# Reshaping a minibinder for a SusC/RagA family protein

The target is a TonB-linked outer membrane protein of the SusC/RagA family, from Marinilabiliaceae: MKKALLLFAMVTFMSMSSFTGEKNNKAKATVVAKTSINGSVMDETTGETLVGVEVILEGTDLKTYTDFDGHFTFDGVSVGKYTVNAKLISYNEIKGRELKVEASTHNHIAFKMKQANK

The starting design is a 72-residue minibinder: HNESEEEREERERRERKRELKRGFYAFLLAADAEYARARAANGGDPEAPEVRAVERKNLRRAIEINDEIYGQ

Backbone model:
């Protein structure tokens, strides 16, 4: 009971909610925190785009994978400073990459990952 | 002049790799959903036998696909 429906709803609500988007006479739209992060991941040595990289925004429940072109997107991200981690099988994990997310639509980050033991 | 054949072969290699990458992406999304469902069915316990079995199966498969794409 307590595991399936409630936890699922709570996580979804916390991850995607814009409850801080109270409307107030703030200039315009202002769900002040709603922006996105776009990024890419490639092999440091070959330049090949890497599909299937797990990208996590530390301190949040947000996780995504790079698509077949090596791109990823996080939507509904609050303005703030985040640590971004990237992981792929047989590659050295990237931890601690900092990103300052601003209200602009151009929050971009690029990773270059190196194969483990290579 | 043999450049059209080389260009064709390179294009075909690129297309095959792109298809493999699409399959890997689709697999990862499905595997993640399967893991989440197993967790939910087991009280969120990452150590439950069903959860660990799903994790091992999908990791093994992910390694195989990853090697096929990236040459490991």
């Amino acid at each position: 009971m307590k595991k399936a429906l409630l936890l699922f709803a709570m996580v979804t609500f916390m991850s995607m909610s814009s409850f801080t988007g109270e409307k107030n006479n703030k200039a315009k739209a202002t769900v002040v925190a709603k922006t996105s992060i776009n990024g890419s991941v490639m092999d440091e040595t070959t330049g090949e785009t890497l599909v299937g990289v797990e990208v996590i925004l530390e301190g949040t429940d947000l996780k995504t994978y790079t698509d077949f072109d090596g791109h990823f997107t996080f939507d509904g991200v609050s303005v703030g400073k985040y640590t971004v981690n990237a992981k792929l099988i047989s590659y050295n994990e990237i931890k601690g990459r900092e990103l300052k997310v601003e209200a602009s639509t151009h929050n971009h980050i690029a990773f270059k990952m190196k194969q483990a033991n290579k | 002049h043999n450049e059209s054949e080389e260009e064709r072969e390179e294009r075909e290699r690129r297309e095959r790799k792109r298809e493999l990458k699409r399959g890997f992406y689709a697999f990862l999304l499905a595997a993640d959903a399967e893991y989440a469902r197993a967790r939910a069915a087991n009280g969120g316990d990452p150590e439950a036998p069903e959860v660990r079995a799903v994790e091992r199966k999908n990791l093994r498969r992910a390694i195989e696909i990853n090697d096929e794409i990236y040459g490991q």

The site combines target strand residues, including G52 and Y65, with loops around E48, F68 and I89. The binder's first helix offers K17 and K21 to the acidic target E48, then lays R22, F24, Y25, L28 and D32 along the neighbouring surface. Its second helix rests I63 and N66 against target I89 and sets Y70 beside target L50 and L88.

Every structure and effect reported here comes from a computed model of the interface, not from measurement. Each step modifies the best design so far, called the parent sequence.

## Step 1: R18E+N66D

Q: How would you characterise the impact of R18E+N66D on the bound state?

A: It is predicted to be greatly stabilised, and this variant becomes the parent sequence. D66 keeps the asparagine's contact with target I89 and adds hydrogen bonds to the backbone and side chain of target S90, a natural job for a carboxylate. In the first helix, E18 grazes target F68, where R18 had no lasting contact. The new bonds are the likelier explanation, but the two substitutions are not tested separately.

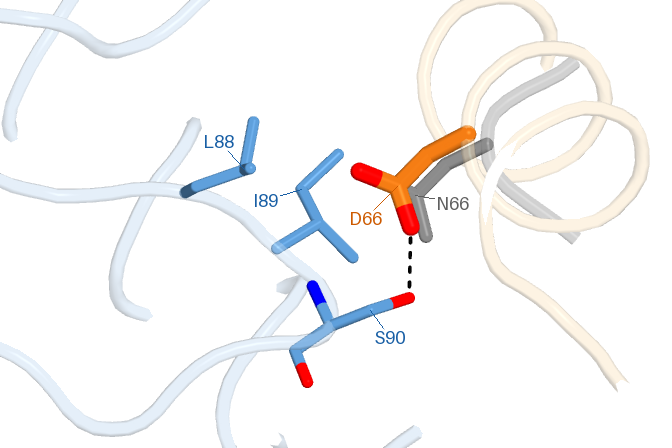
N66D near target L88, I89 and S90, with the old binder laid onto the new pose, the old side chain in gray, the new in orange and target residues in blue. Here and below, any dashes link polar atoms that lie close in one sampled model; some don't hold up in repeat predictions, and the text doesn't count them.

## Step 2: K21E+Y25F

Q: Briefly, what does K21E+Y25F do to binding?

A: It severely impairs predicted binding, and the binder cannot be placed reliably. In the parent, K21 forms a salt bridge with target E48 and a hydrogen bond to the target T49 backbone, so glutamate would bring like charges together. Binder Y25, which lies against target Y65, T66 and D67, also loses its hydroxyl. Either change could contribute.

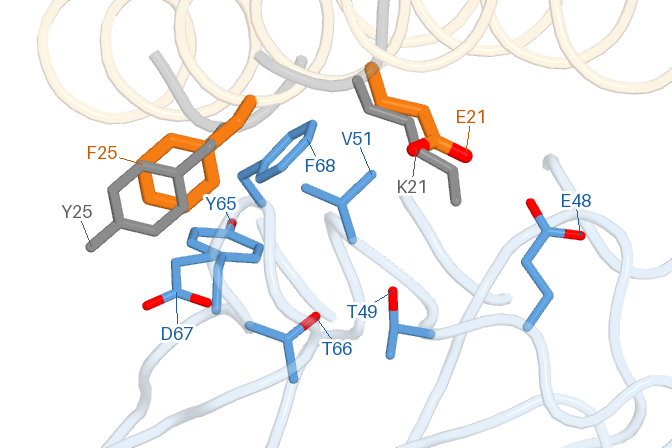
K21E+Y25F laid onto the parent's pose, near target E48, T49, Y65 and D67.

## Step 3: N58L+D66I

Q: Is N58L+D66I an upgrade or a downgrade for binding?

A: A large predicted downgrade, with no dependable bound arrangement. Isoleucine's side chain cannot make the hydrogen bonds that D66 forms with target S90. Earlier in the second helix, N58L alters a contact with target F8, so the cause may be shared.

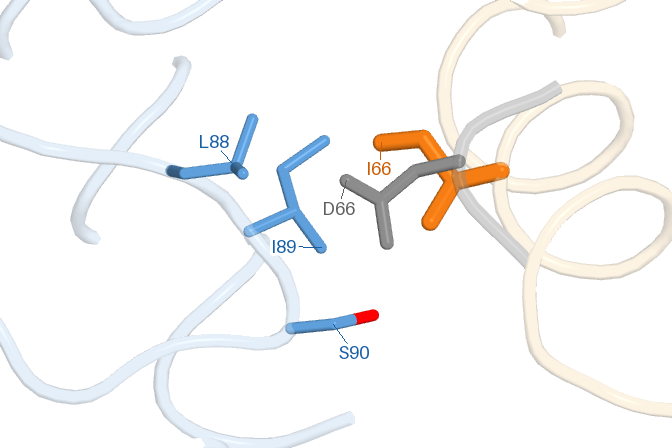
D66I laid onto the parent's pose, beside target L88, I89 and S90.

## Step 4: D66H

Q: In which direction does D66H push binding?

A: Sharply downward in the prediction, which no longer settles on a placement. This single substitution shows that binder position 66 matters in its own right. Histidine can form hydrogen bonds, but it is bulkier and lacks the negative charge, suggesting that polarity alone is not enough for the target's S90 loop.

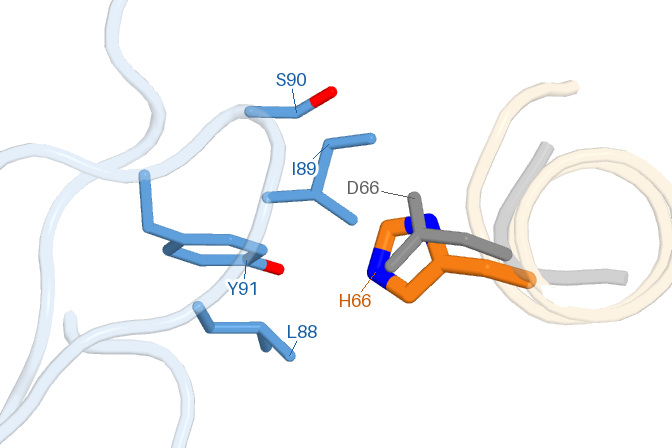
D66H beside target L88, I89, S90 and Y91.

## Step 5: E55K+Y70L

Q: Is E55K+Y70L good or bad for binding?

A: Very bad, as modelled, and the binder's position becomes uncertain. Y70 normally nestles against target L50, L88 and Y91 and hydrogen-bonds to the target V51 backbone. Leucine stays hydrophobic but lacks the ring's reach and its hydroxyl. Binder E55 only brushes target F8, though reversing its charge may also matter.

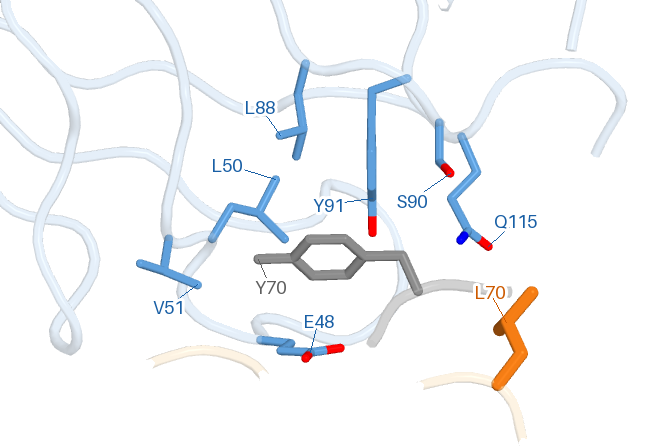
Y70L laid onto the parent's pose, among target L50, V51, L88 and Y91.

## Step 6: L28M+Y35F

Q: Tighter or looser binding after L28M+Y35F?

A: Looser, according to the prediction. In the first helix, L28 touches target G52 and Y65, whereas methionine keeps only the tyrosine contact. Glycine has no side chain, and branched leucine may cover that exposed spot better. Binder position 35 makes no regular target contact with either ring.

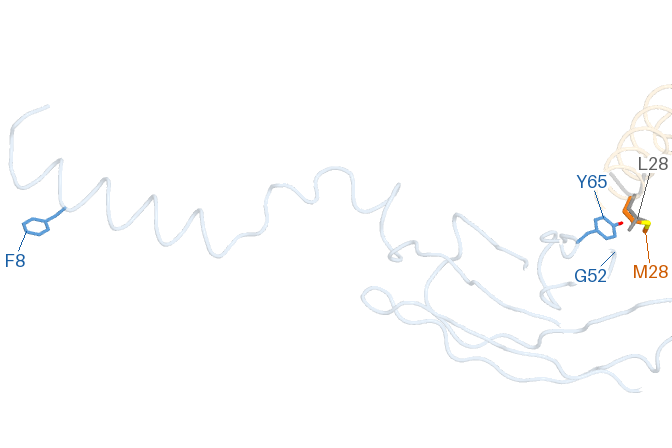
L28M near target F8, G52 and Y65.

## Step 7: L59V+Y70M

Q: What is the impact of L59V+Y70M on the bound state?

A: It is predicted to be strongly destabilised. M70 gives up the tyrosine's packing and hydrogen bonds and merely skims target Q115, while binder D66 loses its bond to the target S90 backbone. Binder V59, Y35 and I63 pick up contacts with the target's N-terminal stretch, but these apparently do not compensate.

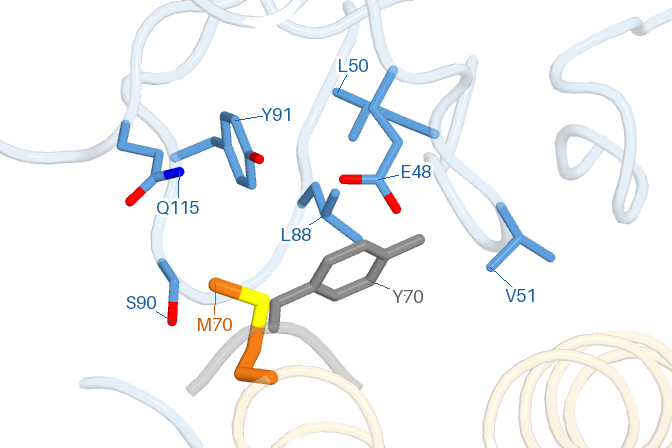
Y70M among target L50, V51, L88, Y91 and Q115.

## Step 8: Y25Q+D32N

Q: In short, how does Y25Q+D32N affect binding?

A: It badly impairs modelled binding, leaving no trustworthy complex. The parent's D32 forms a salt bridge with target K63 and a hydrogen bond with target Y65. Asparagine keeps the shape but drops the charge. Y25Q simultaneously removes a broad ring from target Y65, T66 and D67, so two first-helix contacts are probably weakened.

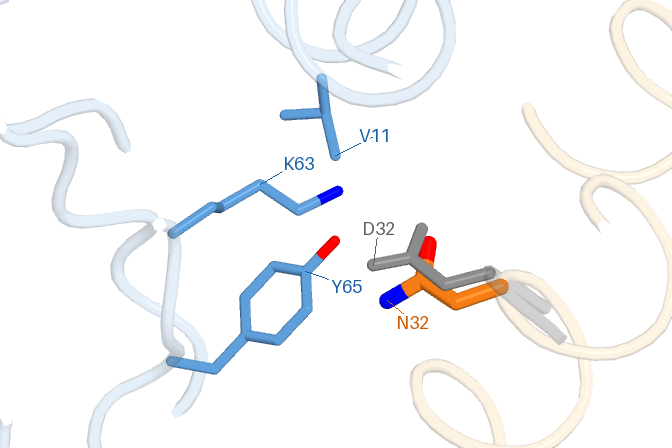
D32N laid onto the parent's pose, near target V11, K63 and Y65.

## Step 9: R39Q+E55Y

Q: For binding, is R39Q+E55Y an upgrade or a downgrade?

A: A steep computed downgrade, with no clear docking position. Binder R39 has no persistent target partner and E55 hardly meets target F8, so the parent's contacts do not explain the result.

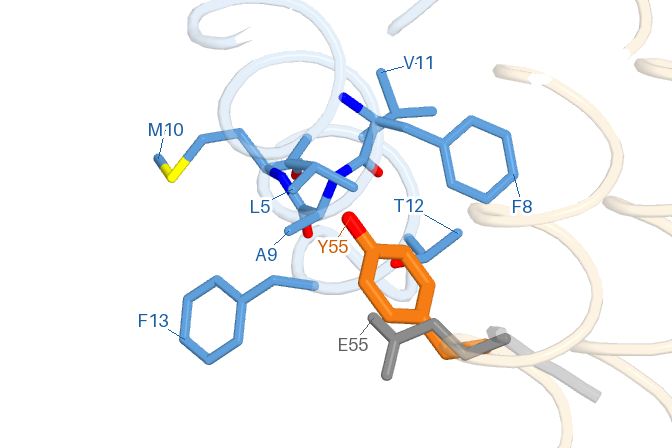
E55Y laid onto the parent's pose, near target L5 and F8 through F13.

## Step 10: K17R+I63L

Q: Which way does K17R+I63L push binding?

A: Predicted binding stays roughly put, and the parent sequence is retained. R17 preserves the salt bridge with target E48, and L63 still leans on target I89. Binder K21 loses its hydrogen bond to the target T49 backbone without an evident net cost. Both substitutions conserve side-chain character, which probably explains the tolerance.

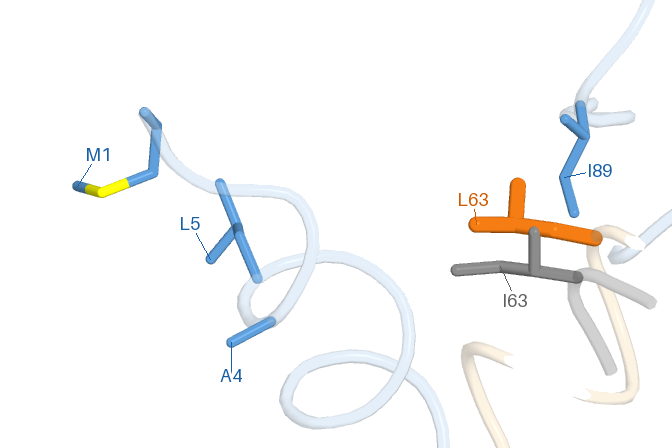
I63L near target M1, A4, L5 and I89.

## Step 11: L29I+D32P

Q: Good or bad for binding: L29I+D32P?

A: Very bad in the prediction, which finds no convincing placement. Proline removes the carboxylate that engages target K63 and Y65. It also lacks the backbone NH that a helix relies on, so it may distort the first helix. L29I changes a residue with only glancing contact to target Y65.

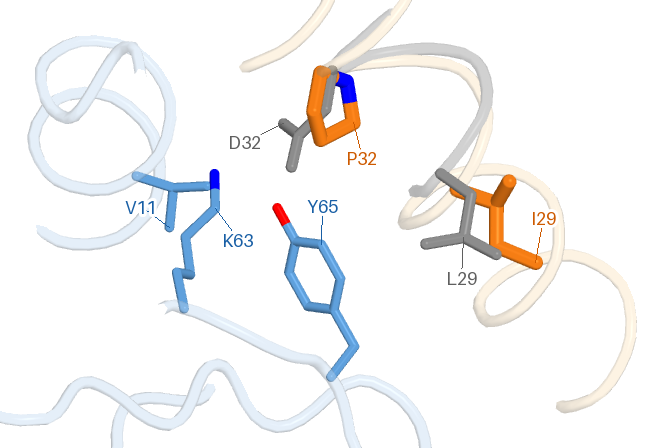
L29I+D32P laid onto the parent's pose, near target V11, K63 and Y65.

## Step 12: L28V+A62P

Q: Is binding tighter or looser after L28V+A62P?

A: It is expected to be much looser, and the bound geometry is unresolved. Valine is shorter than leucine and may fall short of target G52 and Y65. Binder A62 sits lightly against target F8 and I89, but proline there could bend the second helix one turn before D66.

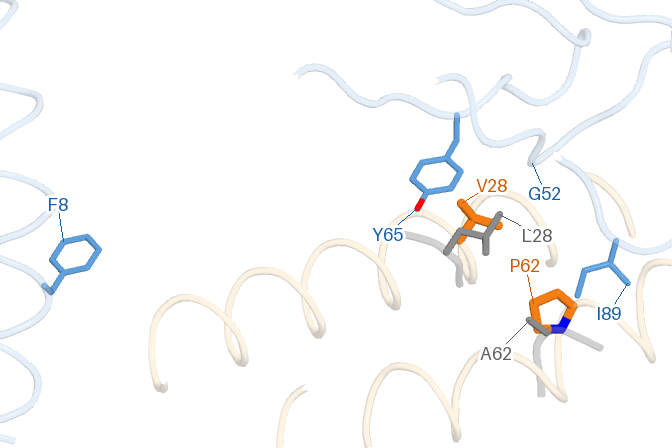
L28V+A62P with target F8, G52, Y65 and I89.

## Step 13: L59E+I69M

Q: How does the bound state respond to L59E+I69M?

A: It is heavily destabilised in the model. L59 lies against the hydrophobic target L5 and F8, contacts that charged glutamate does not keep. M69 reaches target V51, where I69 had no regular partner, but the binder shifts and D66 loses its bond to the target S90 backbone. An added contact can evidently come with a poorer overall fit.

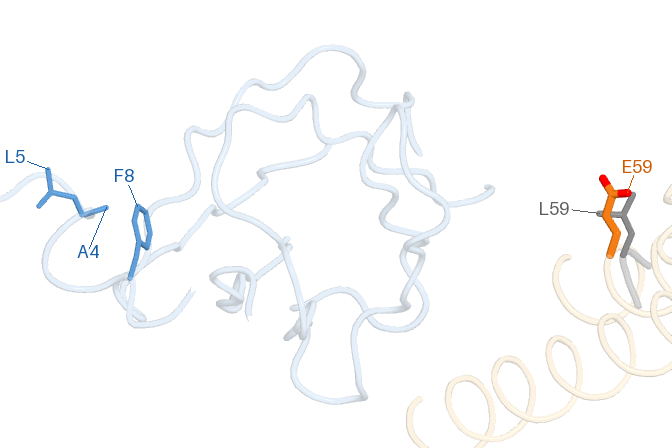
L59E near target A4, L5 and F8.

## Step 14: L28M+R39T

Q: Briefly, what does L28M+R39T mean for binding?

A: It impairs predicted binding. As in step 6, M28 holds on to target Y65 but loses G52, while binder position 39 has no stable contact before or after. Seeing the same loss with two different companions points toward L28M, although it is not tested alone.

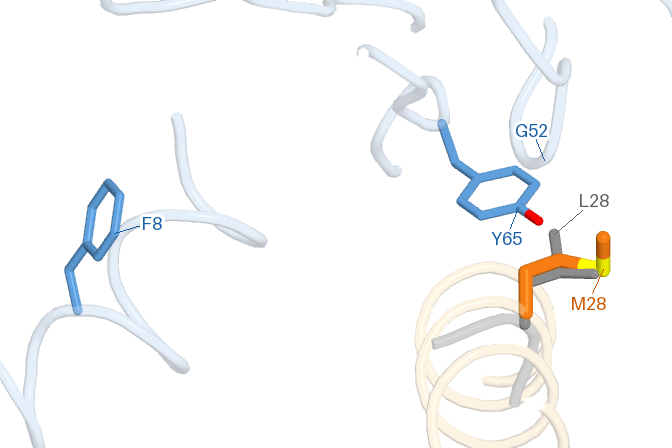
L28M beside target G52, Y65 and F8.

## Step 15: L28F+E55Q

Q: Is the L28F+E55Q variant an upgrade or a downgrade?

A: A major downgrade in predicted binding, without a reliable pose. Phenylalanine may be too bulky for the space beside target G52 and Y65. Together with methionine and valine, it suggests that shape matters at binder position 28 as well as hydrophobicity. E55Q, at a faint contact with target F8, could also play a part.

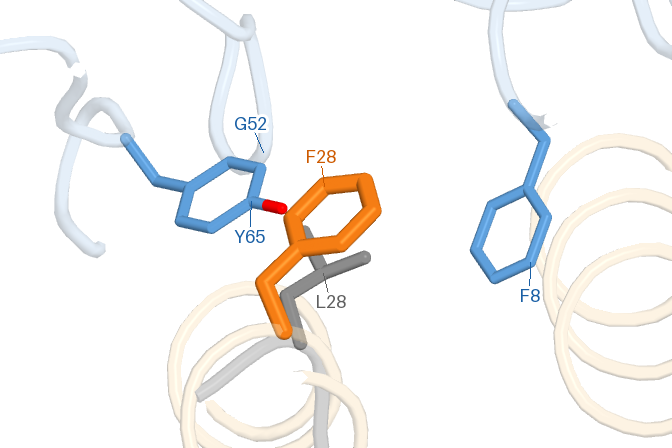
L28F laid onto the parent's pose, near target F8, G52 and Y65.

## Step 16: R22D+D66P

Q: In which direction does R22D+D66P move binding?

A: Far downward, as computed, with no well-defined complex. R22D replaces a long side chain resting on target F68 with a short acidic one. D66P removes the group that bonds to target S90 and risks kinking the second helix. Both helices are altered, so neither substitution can be singled out.

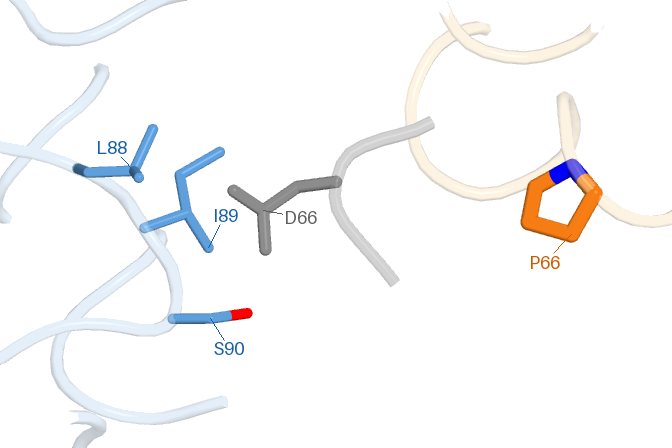
D66P laid onto the parent's pose, beside target L88, I89 and S90.

## Step 17: R39Q

Q: Is R39Q alone good or bad for binding?

A: Very bad, the prediction says. Neither arginine nor glutamine at this first-helix position holds a target contact, so the interface offers no explanation. It does mean that the drop in step 9 need not come from E55Y.

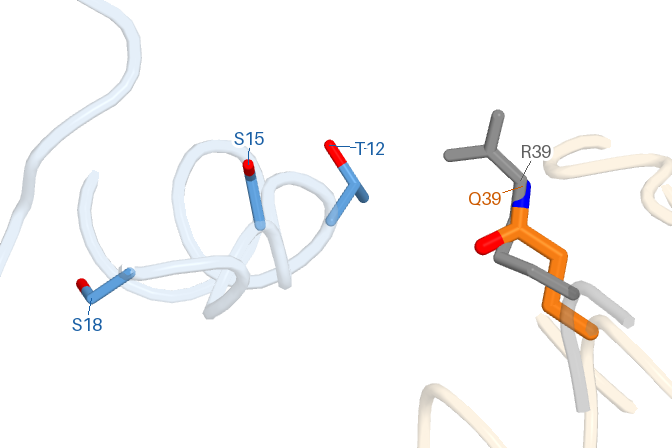
R39Q with target T12, S15 and S18.

## Step 18: G71N

Q: Tighter or looser binding after G71N?

A: Tighter, as predicted, and G71N joins the parent sequence. Glycine, in the loop after the second helix, makes no lasting target contact. Asparagine hydrogen-bonds to target S90 and Q115. Its amide can both donate and accept, which plausibly extends the polar network that binder D66 already forms with S90.

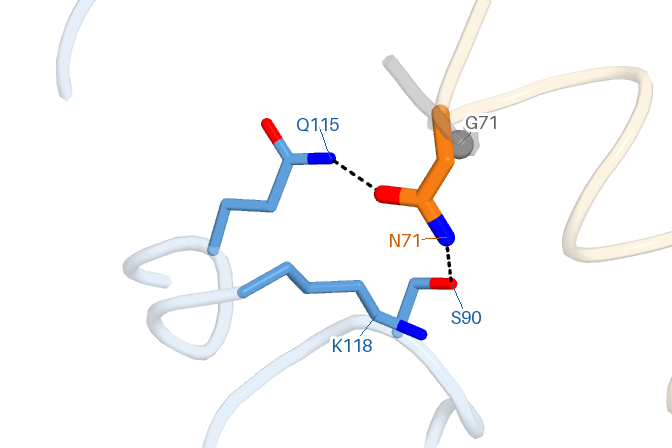
G71N near target S90, Q115 and K118, with the old binder laid onto the new pose.

## Step 19: K21Y+D32Q

Q: How would you describe the impact of K21Y+D32Q on the bound state?

A: It is predicted to be greatly destabilised, with no credible placement, so the parent sequence stands. Binder K21 pairs with target E48, and binder D32 with target K63. Neutral replacements can keep neither salt bridge, and their extra bulk may add to the cost.

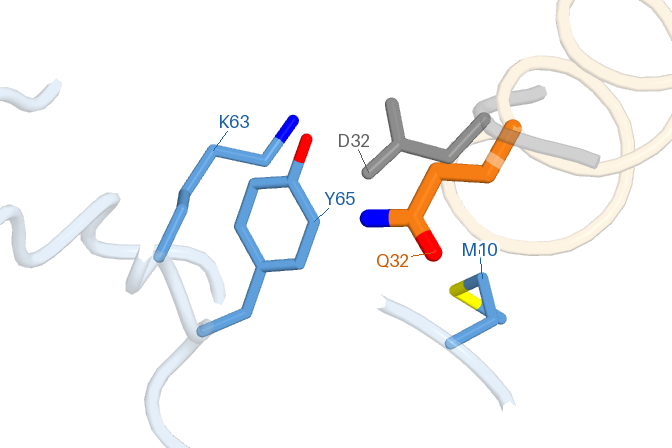
D32Q laid onto the parent's pose, near target M10, K63 and Y65.

## The resulting design

The best design carries R18E+N66D+G71N, has a confidently modelled interface and is predicted to bind far better than the start: HNESEEEREERERRERKEELKRGFYAFLLAADAEYARARAANGGDPEAPEVRAVERKNLRRAIEIDDEIYNQ

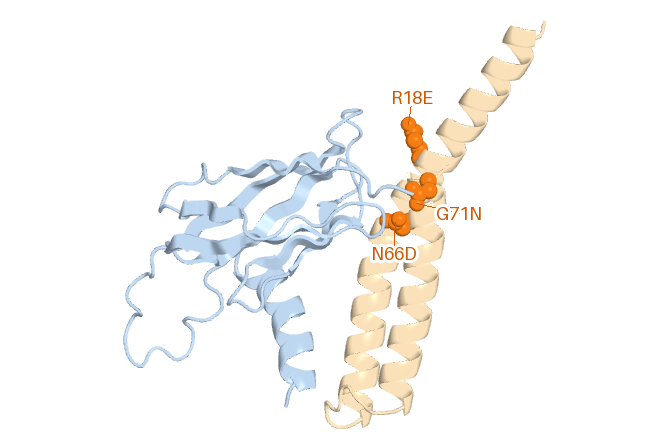
The final complex, with the target in pale blue, the binder in pale orange and the side chains of R18E+N66D+G71N as orange spheres.

## What this target wants from a binder

Along the first helix, the predictions favor complementary charges flanking a close-packed middle. That means lysine at 21 and lysine or arginine at 17 facing target E48, and aspartate at 32 facing target K63 and Y65. Between them, binder R22 covers target F68, while aromatic F24 and Y25 and branched L28 cover the surface around target V51, G52 and Y65.

In the second helix and its trailing loop, they favor aspartate at 66 and asparagine at 71 for hydrogen bonds around target S90. Tyrosine at 70 supplies both a ring for target L50, L88 and Y91 and a hydrogen bond to the target V51 backbone. Positions 66 and 71 are supported by single substitutions, whereas the other interface preferences are inferred from paired changes or contacts alone.

The predictions argue against neutralising or reversing the salt bridges, putting proline in either helix, reshaping binder L28 or trading Y70 for an aliphatic residue. They also favor keeping binder R39, a reminder that a residue without a visible target contact is not necessarily free to change.